# Fitting a minibinder to a putative Se/S carrier domain

How does a small protein grip a surface that is part greasy, part charged and part bare backbone? Nonpolar groups need cover, while polar groups need partners to replace the water they give up. Our target, a putative Se/S carrier protein-like domain-containing protein from Chloroflexota, poses this problem with a helix, neighboring strands and loops.

Target sequence: MAKTFSVLLFHTSSHAIRAEKLLEEKGTACKLIPVPRHLSSDCGVCVRVRRQDRDKAEKLLEGAGVEVVEVHDL

Starting minibinder, 94 residues: SDEELVKELLEAFKDYLEDFLKEYKVEISKDIINNFELVVRISKKNGIDPNSPTFLDVALVNIHYFAKHGKPASEDFIIQVVENYKERELKKLQ

The two are predicted to dock like this:
């Protein structure tokens, strides 16, 4: 079954906020959402992207020095 | 009342707030203060000390939401964020 979204987890809310801003600046659709309750994270928010954009989003954030702690497909 | 605590917390976060608010061209208003009071109340109800580093994360998310969208986050959004941080704190005790 195909997953629709992926969520990117971060160490802190500041990391998640910076990630959302960077992805939007680079034209990648994303949204800052509360971490889904079935997931565990040090940070209570995460960035949701379309599943098809997952790998691109990871590369963009890596290139900008924003560490992604975990990635989960929803 | 929580109003005095909120004023102290807003002053403590001043440098973060000014950079965020300037970037989004948003001024501190009664709406931001009232929404921040709600965040403080929900955080305290869920065992998050407003003077803790964990509250900083909660506060930054709320202020960012307001600055970006021009309106307060919903109570449901705030509750979900606070509950996630409460779960994180409980796991640190285990």
């Amino acid at each position: 079954m195909a997953k629709t979204f992926s969520v990117l987890l971060f160490h802190t809310s500041s990391h998640a906020i910076r990630a959302e801003k960077l992805l939007e600046e680079k034209g990648t659709a994303c949204k800052l959402i509360p971490v889904p309750r079935h997931l565990s994270s040090d940070c209570g928010v995460c960035v949701r992207v379309r599943r098809q954009d997952r790998d691109k989003a990871e590369k963009l954030l890596e290139g900008a020095g924003v560490e992604v702690v975990e990635v989960h497909d929803l | 009342s929580d109003e005095e605590l909120v004023k102290e917390l807003l002053e403590a976060f001043k440098d973060y707030l000014e950079d965020f608010l300037k970037e989004y061209k948003v001024e501190i208003s009664k709406d931001i203060i009232n929404n921040f009071e709600l965040v403080v109340r929900i955080s305290k109800k869920n065992g998050i000390d407003p003077n803790s580093p964990t509250f900083l994360d909660v506060a930054l998310v709320n202020i960012h939401y307001f600055a970006k969208h021009g309106k307060p986050a919903s109570e449901d959004f705030i509750i979900q964020v606070v509950e996630n941080y409460k779960e994180r704190e409980l796991k640190k005790l285990q």

All structures here are computed, and every effect on binding is an estimate that no experiment has tested. Each mutant is made from the working design, the best binder so far, and compared with it.

## p.Glu83Ala/p.Asn84Gln/p.Glu87Lys

In binder helix 4, Glu83 and Asn84 hydrogen-bond to target Arg37, and Glu87 forms a salt bridge with it. Asn84 also hydrogen-bonds to the backbone of target Val35 and Gly44. Is this mutant predicted to bind worse?

Yes, and it is dropped. The model cannot place it reliably. Losing acids and adding a lysine near an arginine may hurt, as may lengthening the amide, but the effects cannot be separated.

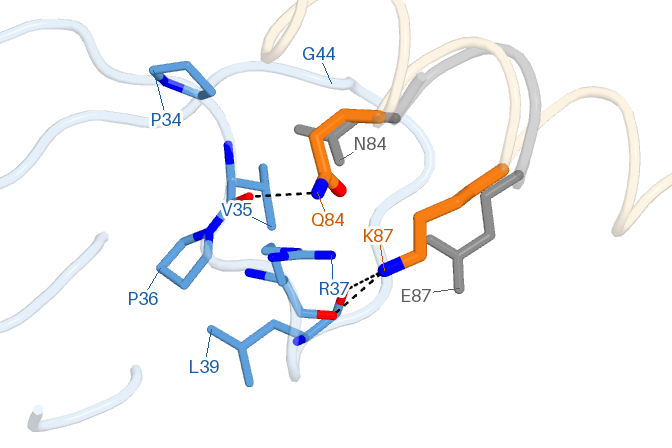
Changes p.Asn84Gln/p.Glu87Lys near target Val35, Arg37 and Gly44, with old side chains gray, new ones orange and target residues blue. The close-ups each come from a single predicted structure, whose polar contacts are dashed; some don't hold up in repeat predictions, and the text doesn't count them.

## p.His64Arg/p.Gln80Lys

Binder His64, in helix 3, rests on target Ile17 and hydrogen-bonds to target Glu20. Binder Gln80, in helix 4, lies against target Pro34. True or false: these changes make little difference to predicted binding.

False; it deteriorates sharply, and we discard them. No dependable pose emerges. Long, charged side chains may suit these partly nonpolar spots poorly, though either change could be responsible.

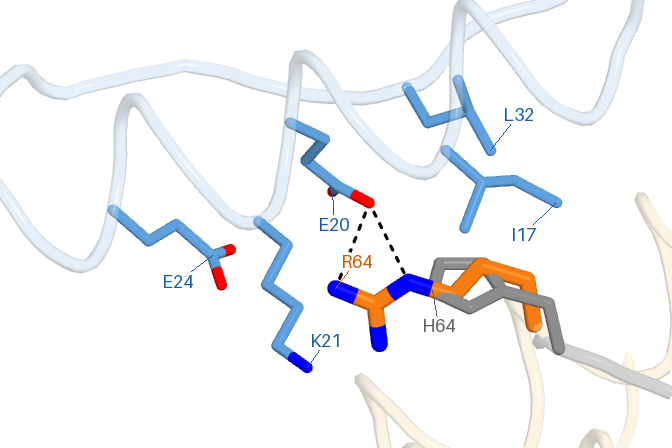
Change p.His64Arg near target Ile17, Glu20 and Glu24.

## p.Asp57Glu

Binder Asp57, in helix 3, touches and hydrogen-bonds to target Ser13. What is your call: keep, cut or indifferent?

Keep; predicted binding improves, and this becomes the working design. Glu57 contacts target Thr12 and hydrogen-bonds to both the side chain and backbone of Ser13. The extra methylene probably brings the same charge within easier reach of the start of the target helix.

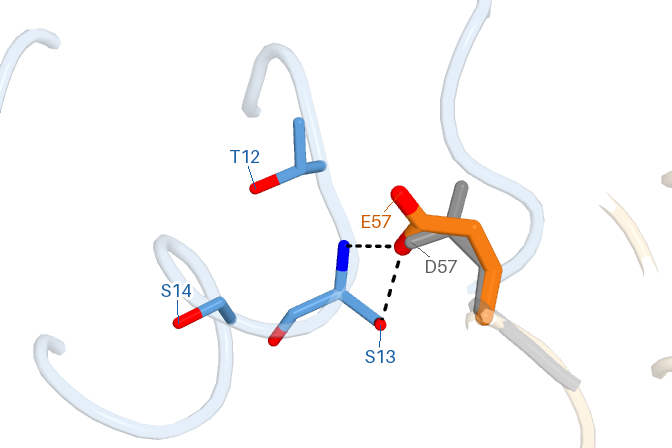
Change p.Asp57Glu beside target Thr12, Ser13 and Ser14.

## p.Glu23Pro/p.Phe77Met/p.Tyr85Ile

Glu23, in binder helix 1, forms a salt bridge with target Lys21. In helix 4, Phe77 covers target Pro34, while Tyr85 lies over target Cys43 and Gly44 and hydrogen-bonds to the latter's backbone. Should we expect worse binding?

Yes, much worse, so the working design stands. The mutant's position on the target is uncertain. Proline can disrupt a helix, and the other changes remove broad aromatic surfaces; any of these could contribute.

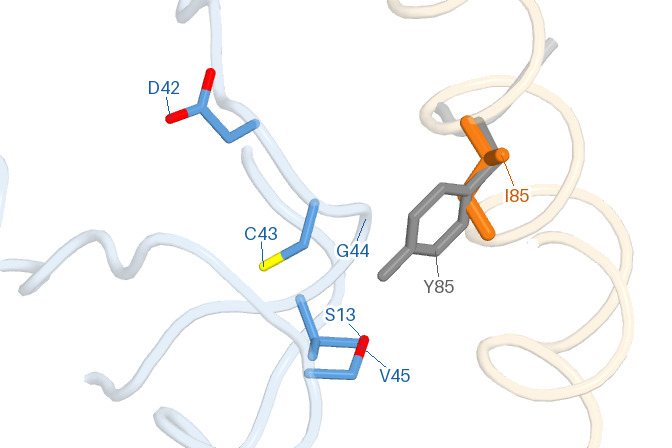
Change p.Tyr85Ile near target Cys43, Gly44 and Val45.

## p.Tyr24Phe/p.Lys91Arg/p.Lys92Arg

Tyr24, in binder helix 1, grazes target Lys21. Near the end of helix 4, Lys91 hydrogen-bonds to target Ser40, and Lys92 has no lasting partner. True or false: predicted binding hardly moves.

False; it improves, and all three changes carry forward. Arg91 rests against target Ser40 and hydrogen-bonds to the Ser41 backbone, Arg92 forms a salt bridge with target Asp42, and Phe24 makes no stable contact. Arginine's broad, hydrogen-donating tip plausibly suits this oxygen-rich loop, but the credit belongs to the set.

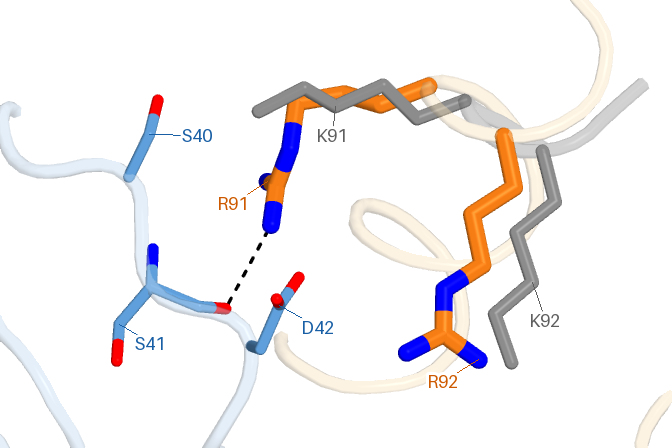
Changes p.Lys91Arg/p.Lys92Arg beside target Ser40, Ser41 and Asp42.

## p.His64Trp

Binder His64 combines contact with target Ile17 and a hydrogen bond to target Glu20. Would you keep tryptophan here, cut it, or shrug?

Cut; predicted binding worsens greatly. Trp64 touches target Ile17, Glu20 and Leu32 but lacks the hydrogen bond. Binder Glu23 gains a hydrogen bond to target Lys21, while binder Lys68 and Arg91 lose their packing against target Glu20 and Ser40, respectively. In this setting, extra bulk apparently fails to repay the lost interactions.

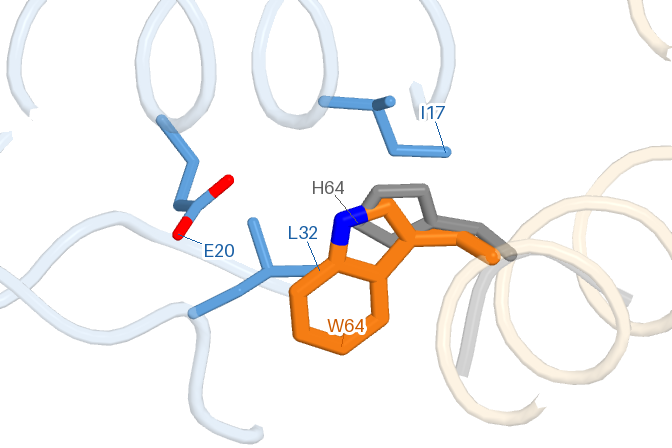
Change p.His64Trp among target Ile17, Glu20 and Leu32.

## p.Glu57Ser/p.Glu87Tyr

In the current model, binder Glu57 only brushes target Thr12 and Ser13, and binder Glu87 just reaches target Arg37. Is this mutant a worse binder in the prediction?

Yes, by a wide margin, and we set it aside. It finds no convincing pose. Both changes remove a negative charge, which may matter even where direct contact is light.

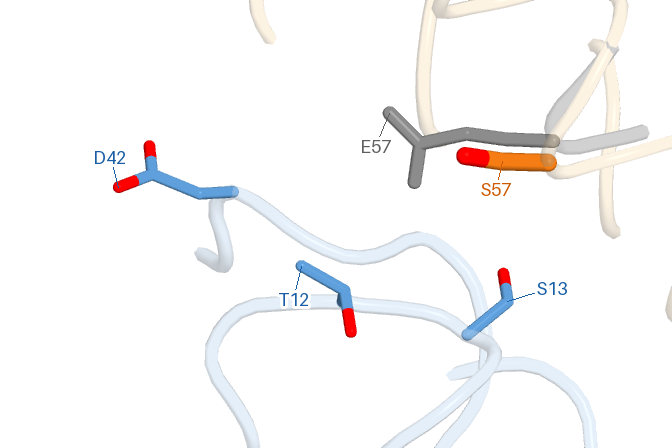
Change p.Glu57Ser near target Thr12, Ser13 and Asp42.

## p.Lys68Asp/p.Arg91Glu/p.Arg92Lys

Lys68, in binder helix 3, forms salt bridges with target Glu20 and Glu24. Binder Arg91 engages target Ser40 and Ser41, and binder Arg92 pairs with target Asp42. True or false: modeled binding stays much the same.

False; it falls steeply, and the mutant is dropped. No trustworthy pose is found. The charge reversals put acids near target acids, making repulsion a likely explanation.

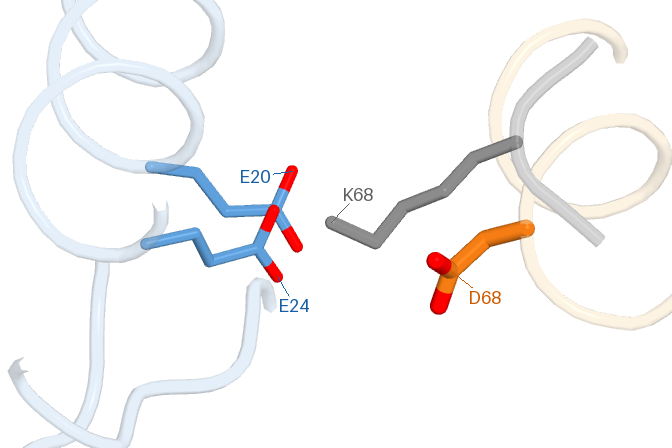
Change p.Lys68Asp near target Glu20 and Glu24, with the mutant overlaid on the working design's pose.

## p.Ala73Pro

Binder Ala73 sits in the loop before helix 4, with no regular target contact. Keep, cut or indifferent?

Indifferent; predicted binding is about level, so alanine stays. Pro73 also stays clear of the target, and the loop seems to tolerate its rigidity. Binder Glu57 gains a hydrogen bond to target Ser13 and binder Arg91 a salt bridge to target Asp42, without evident benefit.

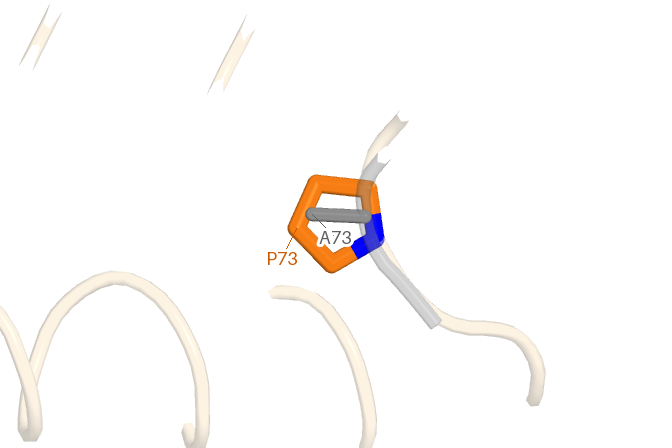
Change p.Ala73Pro, with no target residue close enough to draw.

## p.Glu57His

Binder Glu57 sits at the edge of contact with target Thr12 and Ser13. Does histidine make for a worse predicted binder?

Yes, far worse, and glutamate stays. His57 merely skims target Ser13, so the contacts hardly explain the drop. One possibility is that the start of the target helix, with its exposed backbone NH groups, favors a negative charge.

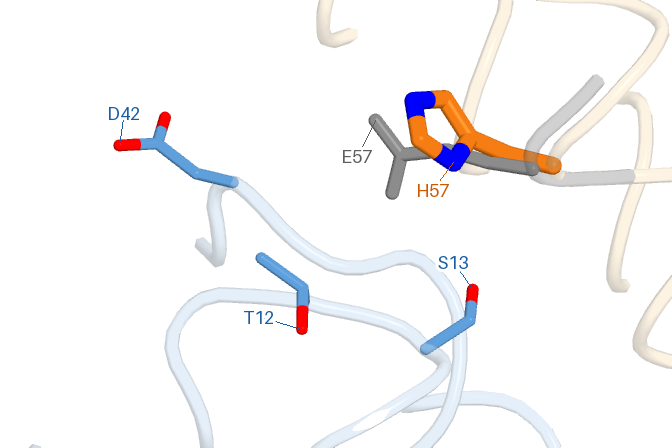
Change p.Glu57His near target Thr12, Ser13 and Asp42.

## p.Arg88Lys

Arg88, in binder helix 4, lies against target Asp42 and hydrogen-bonds to its backbone. True or false: this change has little effect on computed binding.

False; it weakens, and arginine stays. Lys88 preserves both interactions. Binder Arg91 trades its packing on target Ser40 for a salt bridge to Asp42, and binder Glu57 gains a hydrogen bond to target Ser13. The contacts offer no clear cause, though arginine's flat tip may fit the loop better.

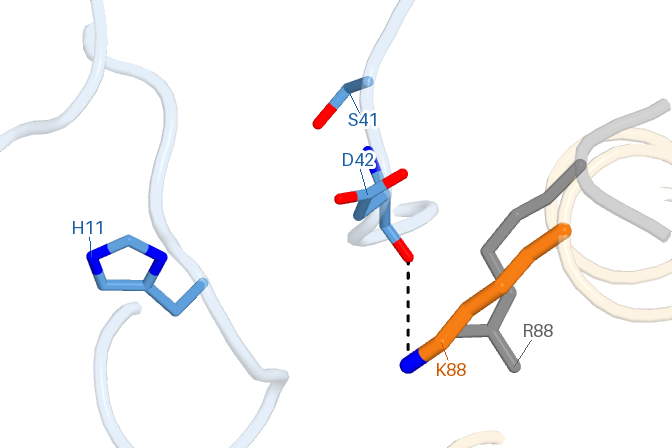
Change p.Arg88Lys near target His11, Ser41 and Asp42.

## p.Phe77Ile/p.Gln80Gly

Binder Phe77 and Gln80 both press against Pro34 on a target strand. Do you keep this pair, cut it, or call it even?

Cut; predicted binding is much poorer, with no settled pose. Both replacements are smaller and probably cover the proline less well, and glycine may also loosen helix 4.

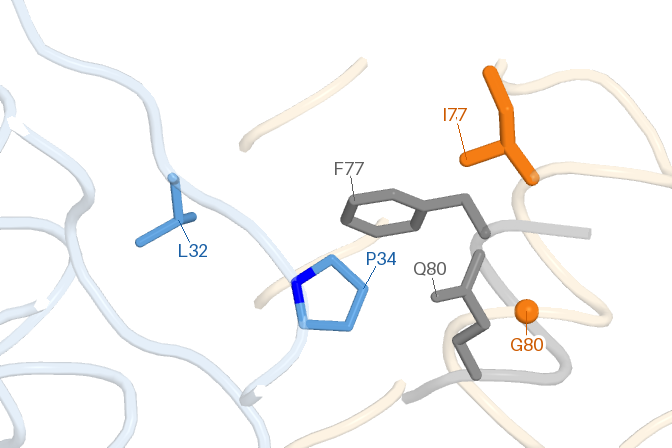
Changes p.Phe77Ile/p.Gln80Gly near target Leu32 and Pro34.

## p.Lys68His/p.Val81Tyr/p.Arg91Tyr

Binder Lys68 pairs with target Glu20 and Glu24. In helix 4, Val81 nestles against target Pro34 and Val45, and Arg91 meets target Ser40 and Ser41. Is the mutant expected to bind worse?

Yes, very much so, and it is discarded. The model cannot dock it with confidence. Lost positive charge and crowding at binder position 81 are both plausible causes.

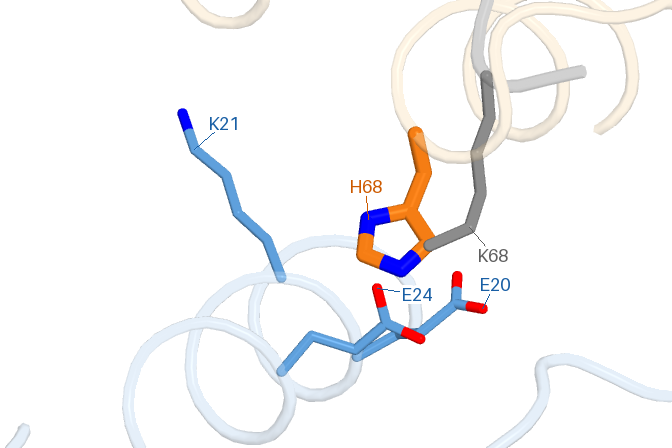
Change p.Lys68His near target Glu20, Lys21 and Glu24.

## p.Glu57Tyr/p.His64Trp/p.Arg88Asn

Binder Glu57 lightly touches target Thr12 and Ser13, binder His64 meets target Ile17 and Glu20, and binder Arg88 holds target Asp42. True or false: together, these changes barely shift predicted binding.

False; it deteriorates severely, and none is kept. No reliable pose remains to inspect. Each position has already proved sensitive on its own, so we cannot single out one change.

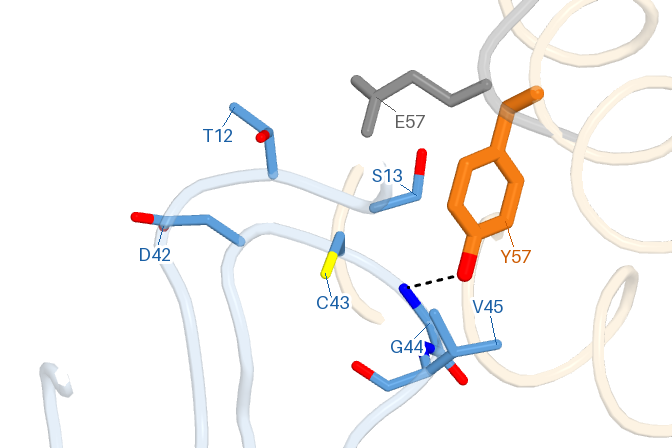
Change p.Glu57Tyr near target Thr12, Ser13 and the stretch from Asp42 to Val45.

## p.Tyr85Val

Binder Tyr85 covers target Cys43 and Gly44 and hydrogen-bonds to the Gly44 backbone. What is your verdict on valine: keep, cut or indifferent?

Cut; predicted binding worsens. Val85 only just reaches target Gly44. Glycine leaves its backbone exposed, and a short, branched side chain seems unable to cover it, while offering no hydroxyl for a hydrogen bond.

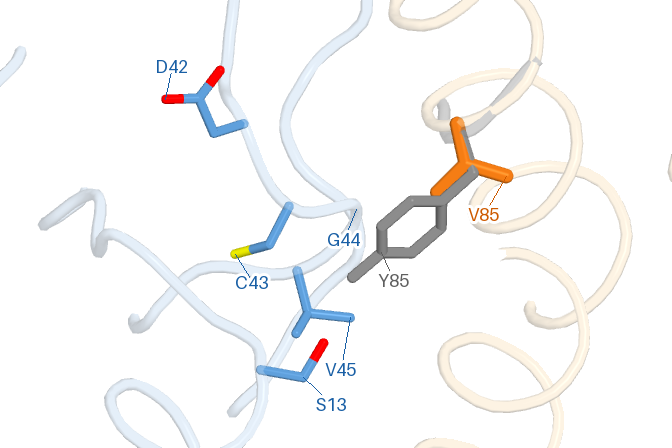
Change p.Tyr85Val near target Cys43, Gly44 and Val45.

## p.Glu75Asp

Glu75, early in binder helix 4, has no consistent contact with the target. Is the shorter acid predicted to bind worse?

No, it is predicted to bind better and joins the working design. Asp75 has no target partner either. Elsewhere, binder Glu23 gains a salt bridge to target Arg18 and binder Glu57 a hydrogen bond to target Ser13, while binder Arg91 loses its packing on target Ser40. The effect is presumably indirect, perhaps through steadying the start of helix 4.

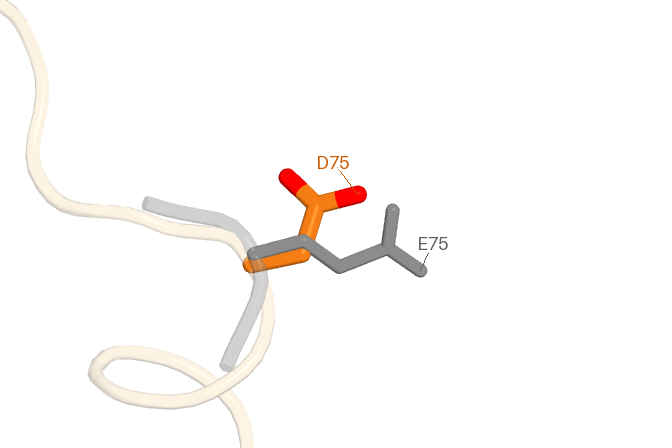
Change p.Glu75Asp, with no target residue near enough to show.

## p.Glu8Asp/p.Asn51Tyr/p.Gln80Glu

Binder Glu8, in helix 1, and Asn51, in a loop, make no sustained target contact. Binder Gln80 leans on target Pro34. True or false: predicted binding changes very little.

False; it drops heavily, and we discard the mutant. Glu80 still leans on target Pro34, and the other positions remain out of contact. A charge beside a nonpolar ring could be costly, but the contacts do not settle the cause.

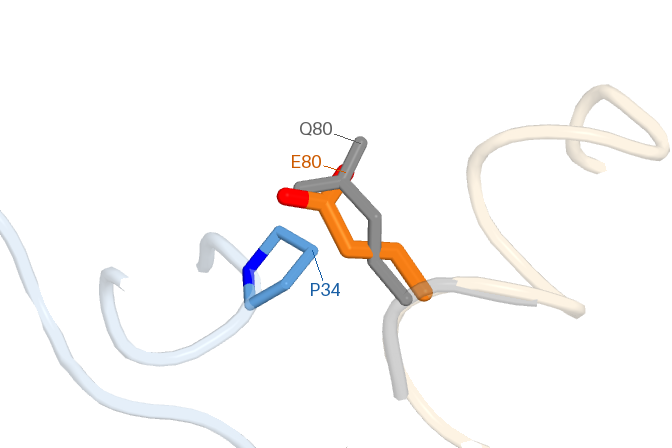
Change p.Gln80Glu beside target Pro34.

## p.Phe36Leu/p.Val82Ile

Neither Phe36, in binder helix 2, nor Val82, in helix 4, touches the target steadily. Keep, cut or indifferent?

Keep; predicted binding improves, and both changes enter the working design. Leu36 and Ile82 also lack stable target contacts, so the interface gives no explanation. The pair may adjust packing within the binder.

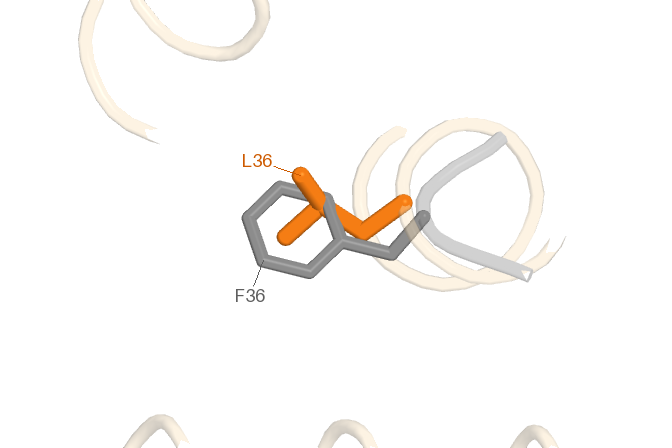
Change p.Phe36Leu, with no target residue within drawing range.

## p.Tyr16Glu/p.His64Trp

Tyr16, in binder helix 1, hydrogen-bonds to target Ser14. Binder His64 still touches target Ile17 and hydrogen-bonds to target Glu20. Is this mutant a worse predicted binder?

No, it is predicted to bind about the same, and the working design stands. Glu16 loses the target contact, but this time Trp64 keeps both of histidine's interactions. The preserved hydrogen bond may explain the tolerance, although the accompanying change and the updated working design complicate the comparison.

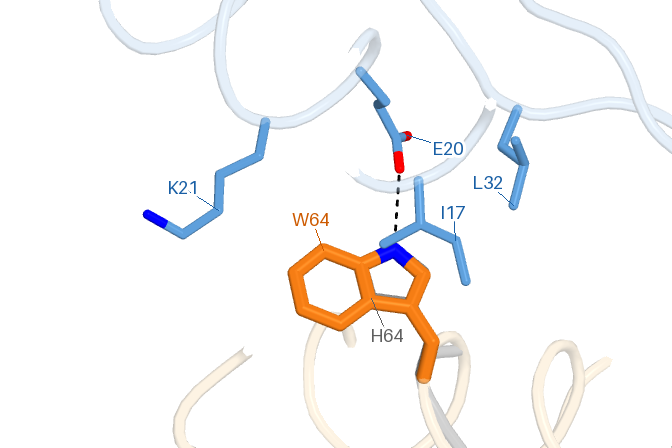
Change p.His64Trp near target Ile17, Glu20, Lys21 and Leu32.

## What this target wants

The best design carries p.Tyr24Phe/p.Phe36Leu/p.Asp57Glu/p.Glu75Asp/p.Val82Ile/p.Lys91Arg/p.Lys92Arg. It is predicted to bind far better than the starting design, with a confidently modeled interface.

Final sequence: SDEELVKELLEAFKDYLEDFLKEFKVEISKDIINNLELVVRISKKNGIDPNSPTFLEVALVNIHYFAKHGKPASDDFIIQVIENYKERELRRLQ

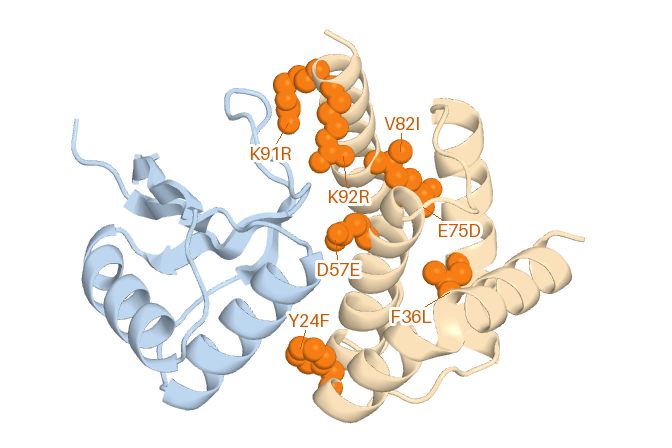
The final complex, with the target pale blue, the binder pale orange and side chains that differ from the start as orange spheres.

Along the target helix, the predictions favor glutamate at binder position 57, facing Ser13, and a ring at 64 that covers Ile17 while hydrogen-bonding to Glu20. Histidine does this more consistently than tryptophan. Binder Lys68 complements target Glu20 and Glu24. In the final model, binder Phe20 and Phe24 also cover target Ile17, and binder Glu23 pairs with target Arg18.

On the strands, the favored designs keep binder Phe77, Gln80 and Val81 around target Pro34, with binder Val61 and Val81 against target Val45. Evidence here is less direct, since changes came in groups and Val61 was never varied.

The target loops are met by binder Asn84, hydrogen-bonding to the backbone of Val35 and Gly44, and Tyr85, covering Cys43 and Gly44. Arginine is favored at binder position 88 and, as part of a combined change, at 91 and 92, all around target Asp42.

The predictions argue against placing acids opposite target acids, removing the charge at binder position 57, or shrinking the side chains that cover target Pro34 and Gly44. They also discourage assuming that a conservative swap is harmless, since even lysine for binder Arg88 weakens modeled binding.